User: Which surface of RbfA, the 30S ribosome-binding factor from a Chloroflexota bacterium, does this antibody Fv cover?

Target: MMARRIQRVEKNLQRIIGQIIDEELNPPGLVSVMDVTCDSGLTQARVAVSVYTKTDDVNPAVDYLAAHVGFIRHELSIRAKMRRTPKIRFILDTSLEDGQSMIDYIADLTDSR

Starting Fv: VH: QVQLVQSGAEVKKPGSSVKVSCKASGYTFTSRLIHWVRQAPGQGLEWMGWISPYYGVTQYNEKFKGRVTITADKSTSTAYMELSSLRSEDTAVYYCAREEKGHFYWGQGTTVTVSS VL: DIQMTQSPSSLSASVGDRVTITCKASQNIKNDVAWYQQKPGKAPKSLISSASRLQSGVPSRFSGSGSGTDFTLTISSLQPEDFATYFCQQDFFYPFTFGQGTKVEIK

The predicted pose of the binder on its target:
């Protein structure tokens, strides 16, 4: 019961935070919100992101997001109609590094570069 | 070569403040978060907070909120940590660390001794 | 705050031994664990992030495993330069917290 309730909040935050980034922010690189995990009190949210950049340096995007947490929390309070928004921590999701091998594999099959 | 070089050891009296510097070289200073971590003698490590040098935004461990101030000077590629209202339990080695992909790259540490 | 409990607090081992150090989190932290090595008078050195991701330049005899609450650092064949204190750290939620350390000593 309580796990399902938290999971619904996590999925909703994932969607809304993704929308905020896409609509209101301009990070250096292509950012996707991969996962949101909240504590049981909904006081903190761990937000995993993937970042694609031409330079392979993804840290500027993560730093940009961390610096805009205040703006993101403000937008979140409005869009999710939350009286209290969780503290947000952005982390880099390393799944893209593993997925790069899959992207390369597909590209080799299609000869589409 | 990436380097973080910290200011020298300090001896302070209770109730005073200390400001430790951390000069970065060998990379673009504004491109990475700088963390501060301390270690009391014979003890484990304690995270104090971080700063984004580009944006000047900080996150603090609430244990130190109100006593710690982390700043950065882009023009000198130097981060600072100031701890006020010092107590004897603040005696520790203070480290700055650059974060990259979940790894810390540490400065050499600055010993701060608080004694009456 | 998330507490990280290491065991053992110290151990004695010989060169060539397999050494295992454990770290237990007070709640599920997925794989958000890093491991550090520290020698006396020196700053810590990063070994592993994300429970199992080896830092560049760290020897392959170091490995990490685990998820959820239970995490392990393994040194497959202990070398003279590996006698040090080892710390785990969680970076799942603020404040970030460290284990109290495991001292690995020569037997």
């Amino acid at each position: 019961m309580m796990a399902r309730r938290i999971q619904r909040v996590e999925k909703n935050l994932q969607r809304i935070i993704g929308q905020i980034i896409d609509e209101e922010l301009n990070p250096p690189g292509l950012v996707s919100v991969m996962d949101v995990t909240c504590d049981s009190g909904l006081t903190q949210a761990r937000v995993a992101v993937s970042v694609y950049t031409k330079t392979d340096d993804v840290n500027p995007a993560v730093d940009y997001l961390a610096a805009h947490v205040g703006f993101i929390r403000h937008e979140l309070s409005i869009r999710a109609k939350m009286r209290r928004t969780p503290k947000i921590r952005f982390i880099l999701d390393t799944s893209l590094e593993d997925g790069q091998s899959m992207i390369d594999y597909i590209a080799d099959l299609t000869d589409s570069r | 070569q990436v380097q973080l070089v910290q200011s020298g050891a300090e001896v302070k009296k209770p109730g005073s403040s200390v400001k430790v510097s951390c000069k970065a070289s060998g990379y673009t200073f504004t491109s990475r978060l700088i963390h501060w971590v301390r270690q009391a003698p014979g003890q484990g490590l304690e995270w104090m907070g971080w700063i984004s040098p580009y944006y000047g935004v900080t996150q603090y461990n609430e244990k130190f909120k109100g006593r710690v101030t982390i700043t950065a000077d882009k023009s000198t590629s130097t981060a600072y940590m100031e701890l006020s209202s010092l107590r004897s339990e603040d005696t520790a080695v203070y480290y700055c660390a650059r974060e990259e992909k979940g790894h810390f790259y540490w400065g050499q540490g600055t010993t701060v001794t608080v004694s009456s | 705050d998330i507490q990280m409990t290491q065991s053992p607090s110290s151990l004695s081992a010989s060169v060539g031994d397999r050494v295992t150090i454990t770290c237990k989190a007070s709640q599920n932290i997925k794989n958000d664990v890093a491991w550090y090595q520290q020698k006396p008078g020196k700053a810590p050195k990063s070994l592993i992030s994300s429970a199992s991701r080896l830092q560049s330049g760290v020897p392959s005899r170091f490995s990490g495993s685990g998820s959820g609450t239970d995490f392990t650092l393994t040194i497959s064949s202990l070398q003279p330069e590996d006698f040090a204190t080892y710390f785990c750290q969680q970076d799942f939620f603020y404040p970030f917290t460290f284990g109290q350390g495991t001292k690995v000593e020569i037997k």

Model: The light chain covers strands bearing target Thr37, Gln44, Arg46 and Arg89, while the heavy chain meets a helix around target Asp63, Ala66 and Ala67. Numbering runs sequentially along each chain, and binder residues are marked heavy or light. All structures and binding changes here are computed, not measured.

User: How would light R53K change engagement with the target?

Model: Predicted engagement is about the same. In CDR-L2, lysine keeps arginine's salt bridge to target Glu97, so either positive side chain seems to serve. The starting design remains the incumbent, the best so far.

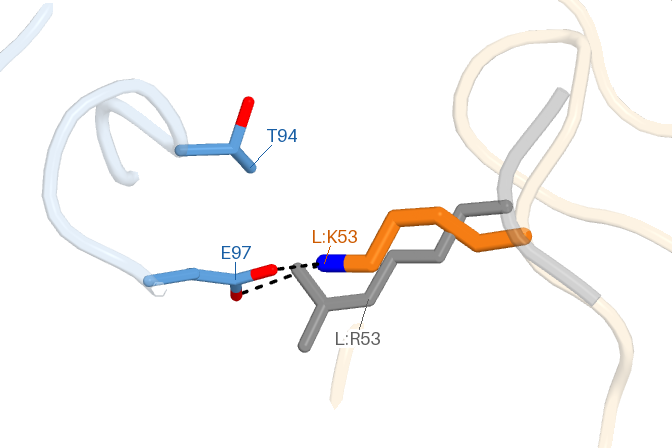
Light R53K near target Thr94 and Glu97, with the old side chain gray, the new one orange and target residues blue. The close-ups each come from a single predicted structure, whose polar contacts are dashed; some don't hold up in repeat predictions, and the text doesn't count them.

User: In which direction does light D32E+F92M push binding?

Model: Predicted binding stays roughly put, and so does the incumbent. Light Glu32 in CDR-L1 preserves the salt bridge to target Arg46, and light Met92 in CDR-L3 lies against target Thr37 and Arg46 as phenylalanine does. Conserving charge and nonpolar contact may explain the tolerance.

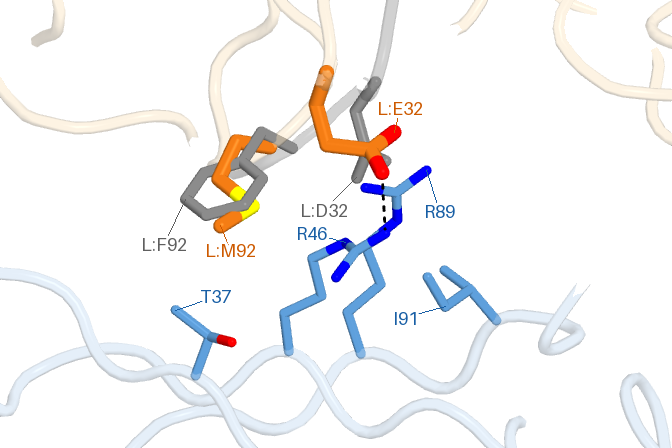
Light D32E+F92M with target Thr37, Arg46, Arg89 and Ile91.

User: Does light R53K+D91S loosen the binder's hold?

Model: No, the modelled hold becomes firmer, making this the incumbent. Since light R53K alone is neutral, the gain probably comes from light D91S in CDR-L3. Serine keeps the backbone hydrogen bond to target Arg89 but gives up aspartate's packing and salt bridge there, so the contacts do not explain the improvement.

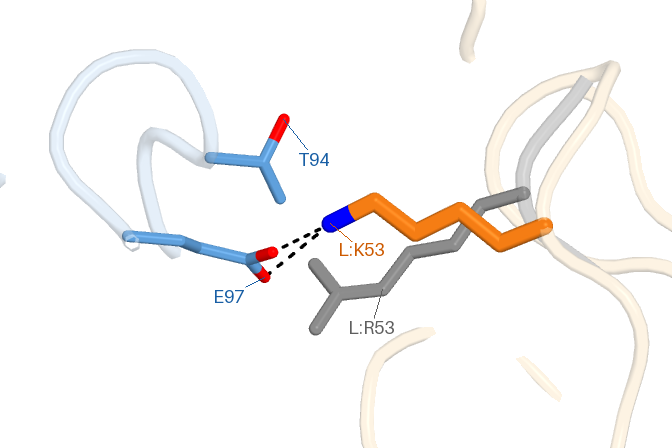
Light R53K beside target Thr94 and Glu97.

User: Does heavy S52D + light F93G hurt binding?

Model: Yes, predicted binding suffers badly, and no reliable pose emerges. In the incumbent, heavy Ser52 in CDR-H2 hydrogen-bonds to target Asp63, and light Phe93 in CDR-L3 rests against target Cys38, Asp39, Gln44 and Arg46. Aspartate could repel target Asp63, and glycine removes an entire ring; either may be responsible. Neither is kept.

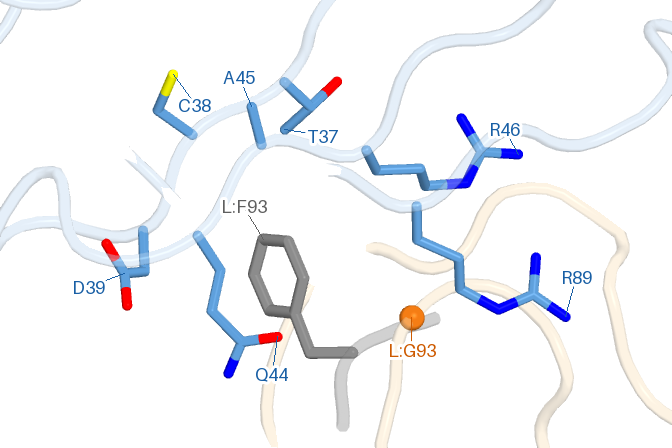
Light F93G, laid onto the earlier pose, near target Cys38, Asp39, Gln44 and Arg46.

User: What does heavy S31I + light F93W do to engagement?

Model: It greatly weakens predicted engagement, so the incumbent stays. Heavy Ser31 in CDR-H1 only grazes target Asn59, whereas light Phe93 is closely packed, and tryptophan may be too large for its place. The variant cannot be placed with confidence, however, and this round does not separate the substitutions.

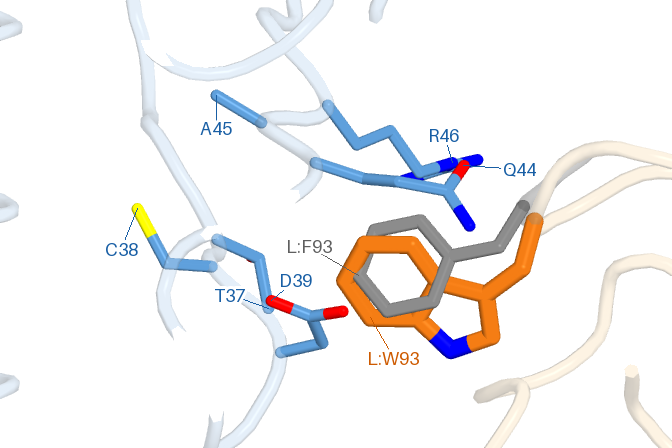
Light F93W among target Cys38, Asp39, Gln44 and Arg46.

User: Which way does heavy Y55D move binding?

Model: Upward in the prediction, giving a new incumbent. Heavy Tyr55 in CDR-H2 lies against target Asp63, Tyr64 and Ala67, while aspartate merely brushes target Ala67 and Gly70. Heavy Arg32 now trades target Asp57 and Asn59 for packing and a salt bridge with target Asp63. Heavy Leu33 reaches target Ala66, though heavy Val57 leaves target Ala67. Removing the ring plausibly lets CDR-H1 settle onto the helix.

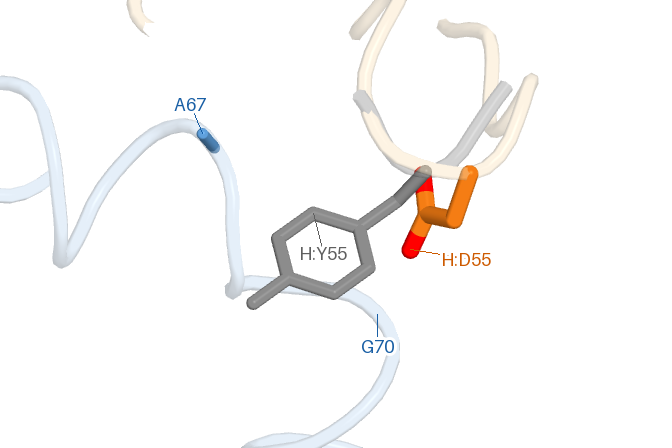
Heavy Y55D near target Ala67 and Gly70, with the old binder laid onto the new pose.

User: Does light F92L reduce the hold?

Model: Yes, the predicted hold drops sharply, and phenylalanine stays. Leucine still touches target Arg46 and adds a backbone hydrogen bond to target Arg89. But heavy Trp50 loses target Val69, heavy Gln59 loses target Lys87, and heavy Ser52 loses its hydrogen bond to the backbone of target Ala67. Given the earlier tolerance of flexible methionine, leucine's branched shape may seat the Fv less well.

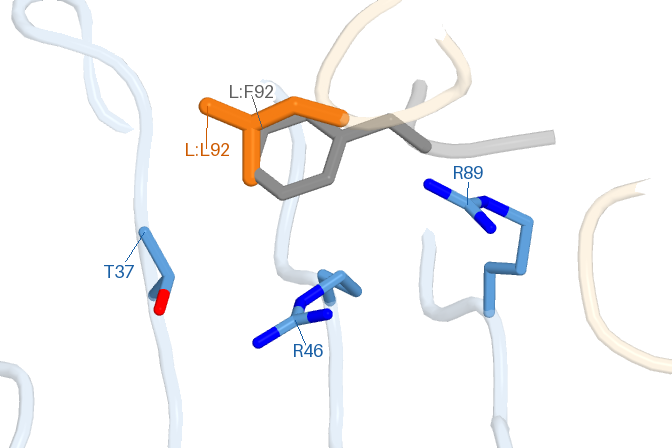
Light F92L with target Thr37, Arg46 and Arg89.

User: Is heavy E99Q + light F93I harmful to binding?

Model: Yes, computed binding is far worse, with no dependable pose, and the pair is dropped. Glutamine removes the charge with which heavy Glu99 in CDR-H3 pairs with target Arg89. Isoleucine replaces the flat ring lying on target Cys38, Asp39 and Gln44. Either loss could account for the result.

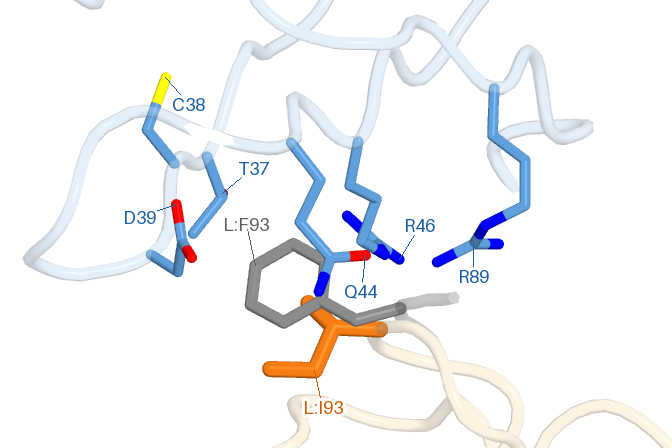
Light F93I near target Cys38, Asp39, Gln44 and Arg89.

User: How would light S91H alter engagement?

Model: Expected engagement is much weaker, so serine stays. Histidine retains the backbone hydrogen bond to target Arg89 but lacks the side-chain bond that serine makes to it in the incumbent. Heavy Trp50 also loses target Val69. With serine favored over both aspartate and histidine, this position seems to suit a small, neutral side chain.

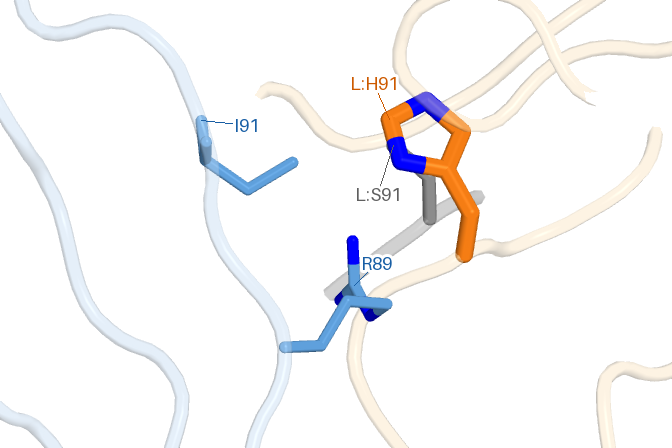
Light S91H beside target Arg89 and Ile91.

User: Where does heavy D55I send binding?

Model: Steeply downward in the model, so aspartate stays. Isoleucine packs against target Asp63 and makes a backbone hydrogen bond to it, but the pose shifts. Heavy Arg32 loses its salt bridge to that residue, and heavy Leu33 leaves target Ala66. Like tyrosine, isoleucine may occupy room that CDR-H1 uses better.

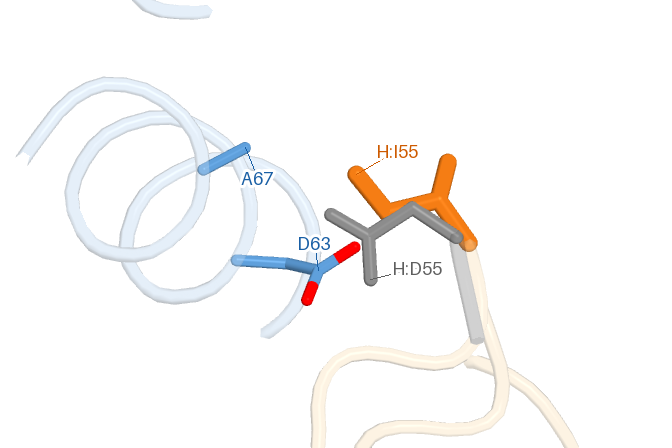
Heavy D55I near target Asp63 and Ala67, with the old binder laid onto the new pose.

User: Does heavy S31F weaken the hold?

Model: Yes, the predicted hold is greatly reduced, and the incumbent stands. Serine only skims target Asp63 and Ala67, whereas phenylalanine presses on both. Although other contacts also form, heavy Leu33 loses target Ala66 and heavy Ser52 loses its bond to target Ala67. The ring may gain its contacts at its neighbors' expense.

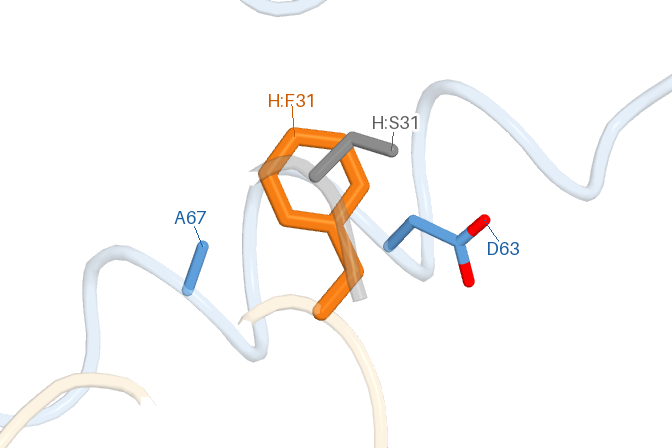
Heavy S31F with target Asp63 and Ala67.

User: Does heavy L33Y+S52A impair binding?

Model: Yes, severely in the prediction, and neither is carried forward. Heavy Tyr33 exchanges leucine's contact with target Ala66 for packing on target Arg89 and a hydrogen bond to the backbone of target Ile88. Heavy Ala52, lacking a hydroxyl, has no stable contact in place of serine's with target Ala67. Both substitutions give up helix contacts, so both may contribute.

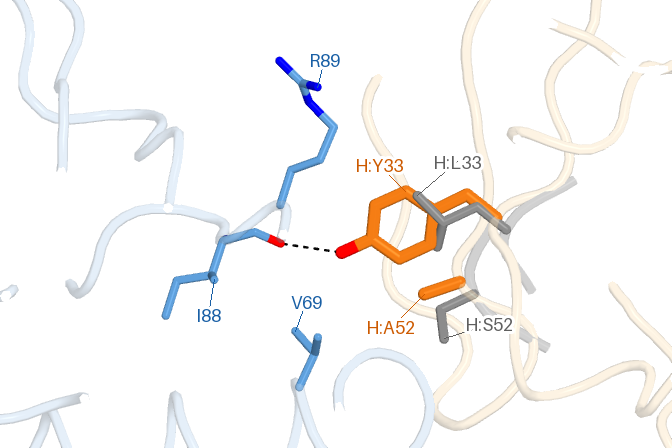
Heavy L33Y+S52A near target Val69, Ile88 and Arg89, with the old binder laid onto the new pose.

User: How does engagement respond to heavy G102A + light D32S?

Model: Modelled engagement weakens greatly, leaving the incumbent in place. Light Asp32 forms a salt bridge with target Arg46 and packs against it and target Ile91; serine scarcely reaches the arginine, and the pose shifts. Lost charge pairing is a plausible cause. Heavy position 102 has no lasting target contact either way, but replacing glycine could reshape CDR-H3.

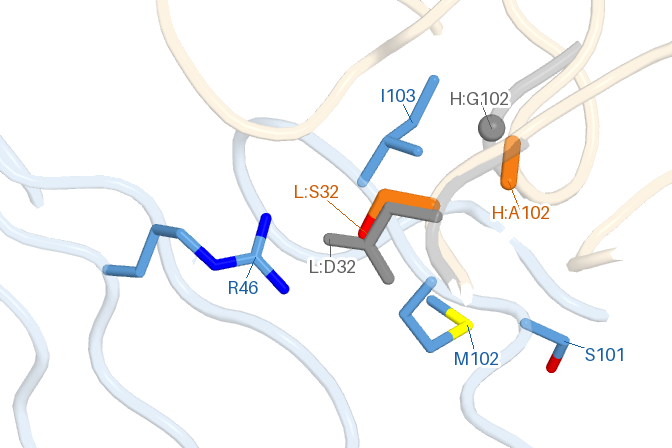
Heavy G102A + light D32S with target Arg46, Ser101, Met102 and Ile103, the old binder laid onto the new pose.

User: In which direction does heavy K101E + light F96M take binding?

Model: Predicted binding rises, and this becomes the incumbent. In CDR-H3, heavy Lys101 touches target Asn59, whereas glutamate lies against target Leu92. In CDR-L3, methionine maintains phenylalanine's packing on target Arg89. Light Phe92 gains target Thr37, while light Lys30 swaps a hydrogen bond there for packing on target Arg46. More negative charge may suit these arginine-bearing strands, or methionine may fit more easily; the round cannot tell which.

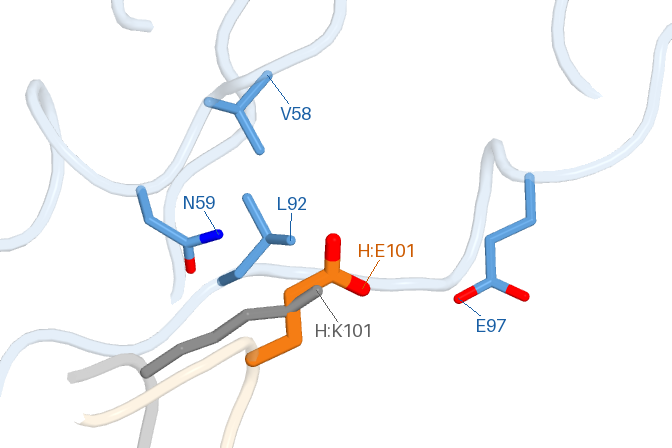
Heavy K101E with target Val58, Asn59, Leu92 and Glu97.

User: Does heavy L33R + light Y94S lessen the hold?

Model: Yes, the expected hold is far weaker, and the pair is set aside. Heavy Arg33 gives up target Ala66 and bonds to the backbone of target Ile88, bringing positive charge close to target Arg89. Light Ser94 makes a backbone hydrogen bond to target Gln44 but lacks tyrosine's packing on target Arg89. The pose shifts and heavy Glu99 loses its salt bridge, suggesting that disruption around target Arg89 is costly.

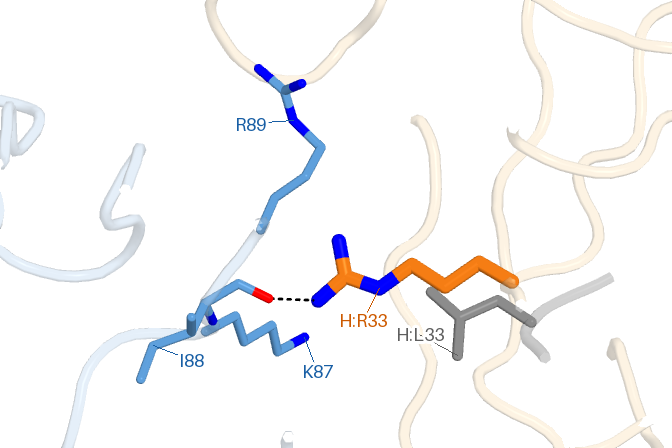
Heavy L33R near target Lys87, Ile88 and Arg89, with the old binder laid onto the new pose.

User: Does heavy S31Q+L33V hurt binding?

Model: No, predicted binding is essentially unchanged, and the incumbent remains. Heavy Gln31 contacts target Asn59 where serine just grazes target Asp63, while heavy Glu101 loses target Leu92. Valine preserves leucine's contact with target Ala66, unlike tyrosine or arginine, which may be why it is tolerated.

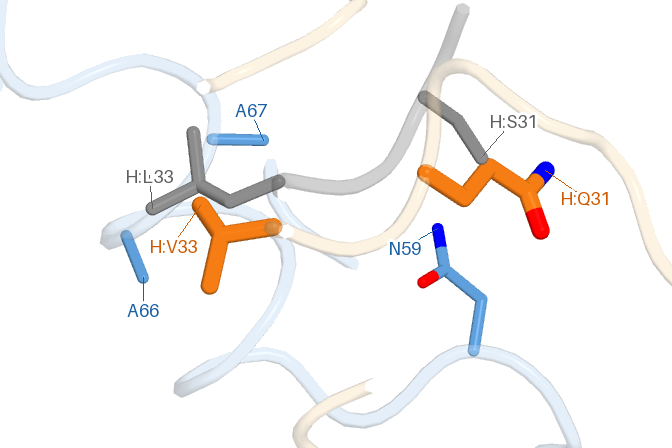
Heavy S31Q+L33V near target Asn59, Ala66 and Ala67, with the old binder laid onto the new pose.

User: Which design comes out best, and what does this target want?

Model: The best carries heavy Y55D+K101E and light R53K+D91S+F96M. It is predicted to bind far better than the start, with a confidently modelled interface.

Final Fv: VH: QVQLVQSGAEVKKPGSSVKVSCKASGYTFTSRLIHWVRQAPGQGLEWMGWISPYDGVTQYNEKFKGRVTITADKSTSTAYMELSSLRSEDTAVYYCAREEEGHFYWGQGTTVTVSS VL: DIQMTQSPSSLSASVGDRVTITCKASQNIKNDVAWYQQKPGKAPKSLISSASKLQSGVPSRFSGSGSGTDFTLTISSLQPEDFATYFCQQSFFYPMTFGQGTKVEIK

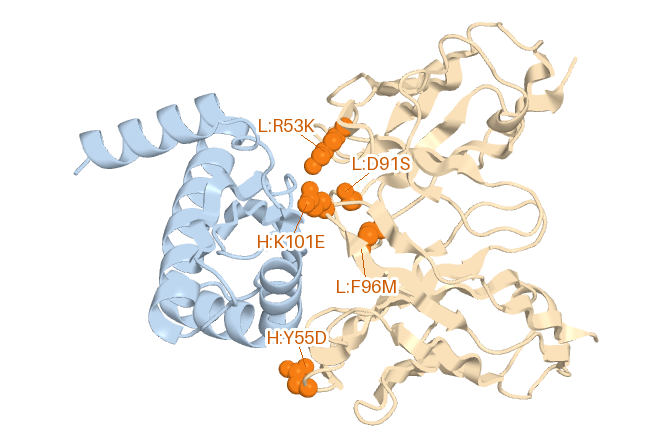
The final complex, with the target pale blue, the binder pale orange and side chains that differ from the start as orange spheres.

On the strands, the predictions favor acidic partners and close packing for the target's arginines. Target Arg89 takes a salt bridge from heavy Glu99, a backbone hydrogen bond from small, neutral light Ser91, and packing from light Tyr94 and Met96. Target Arg46 pairs with an acid at light 32 and lies against light Phe92, while light Phe93 covers target Cys38, Asp39 and Gln44. Every replacement of light Phe93 fares poorly, though always alongside another substitution.

On the helix, they favor heavy Arg32 against target Asp63, a modest aliphatic side chain at heavy 33 against target Ala66, heavy Ser52 beside target Ala67, and a short aspartate at heavy 55. They disfavor bulky hydrophobic residues at heavy 31 and 55, histidine at light 91, leucine at light 92, and probably positive charge near target Arg89. A side chain that adds contacts of its own can still lower predicted binding when others lose theirs.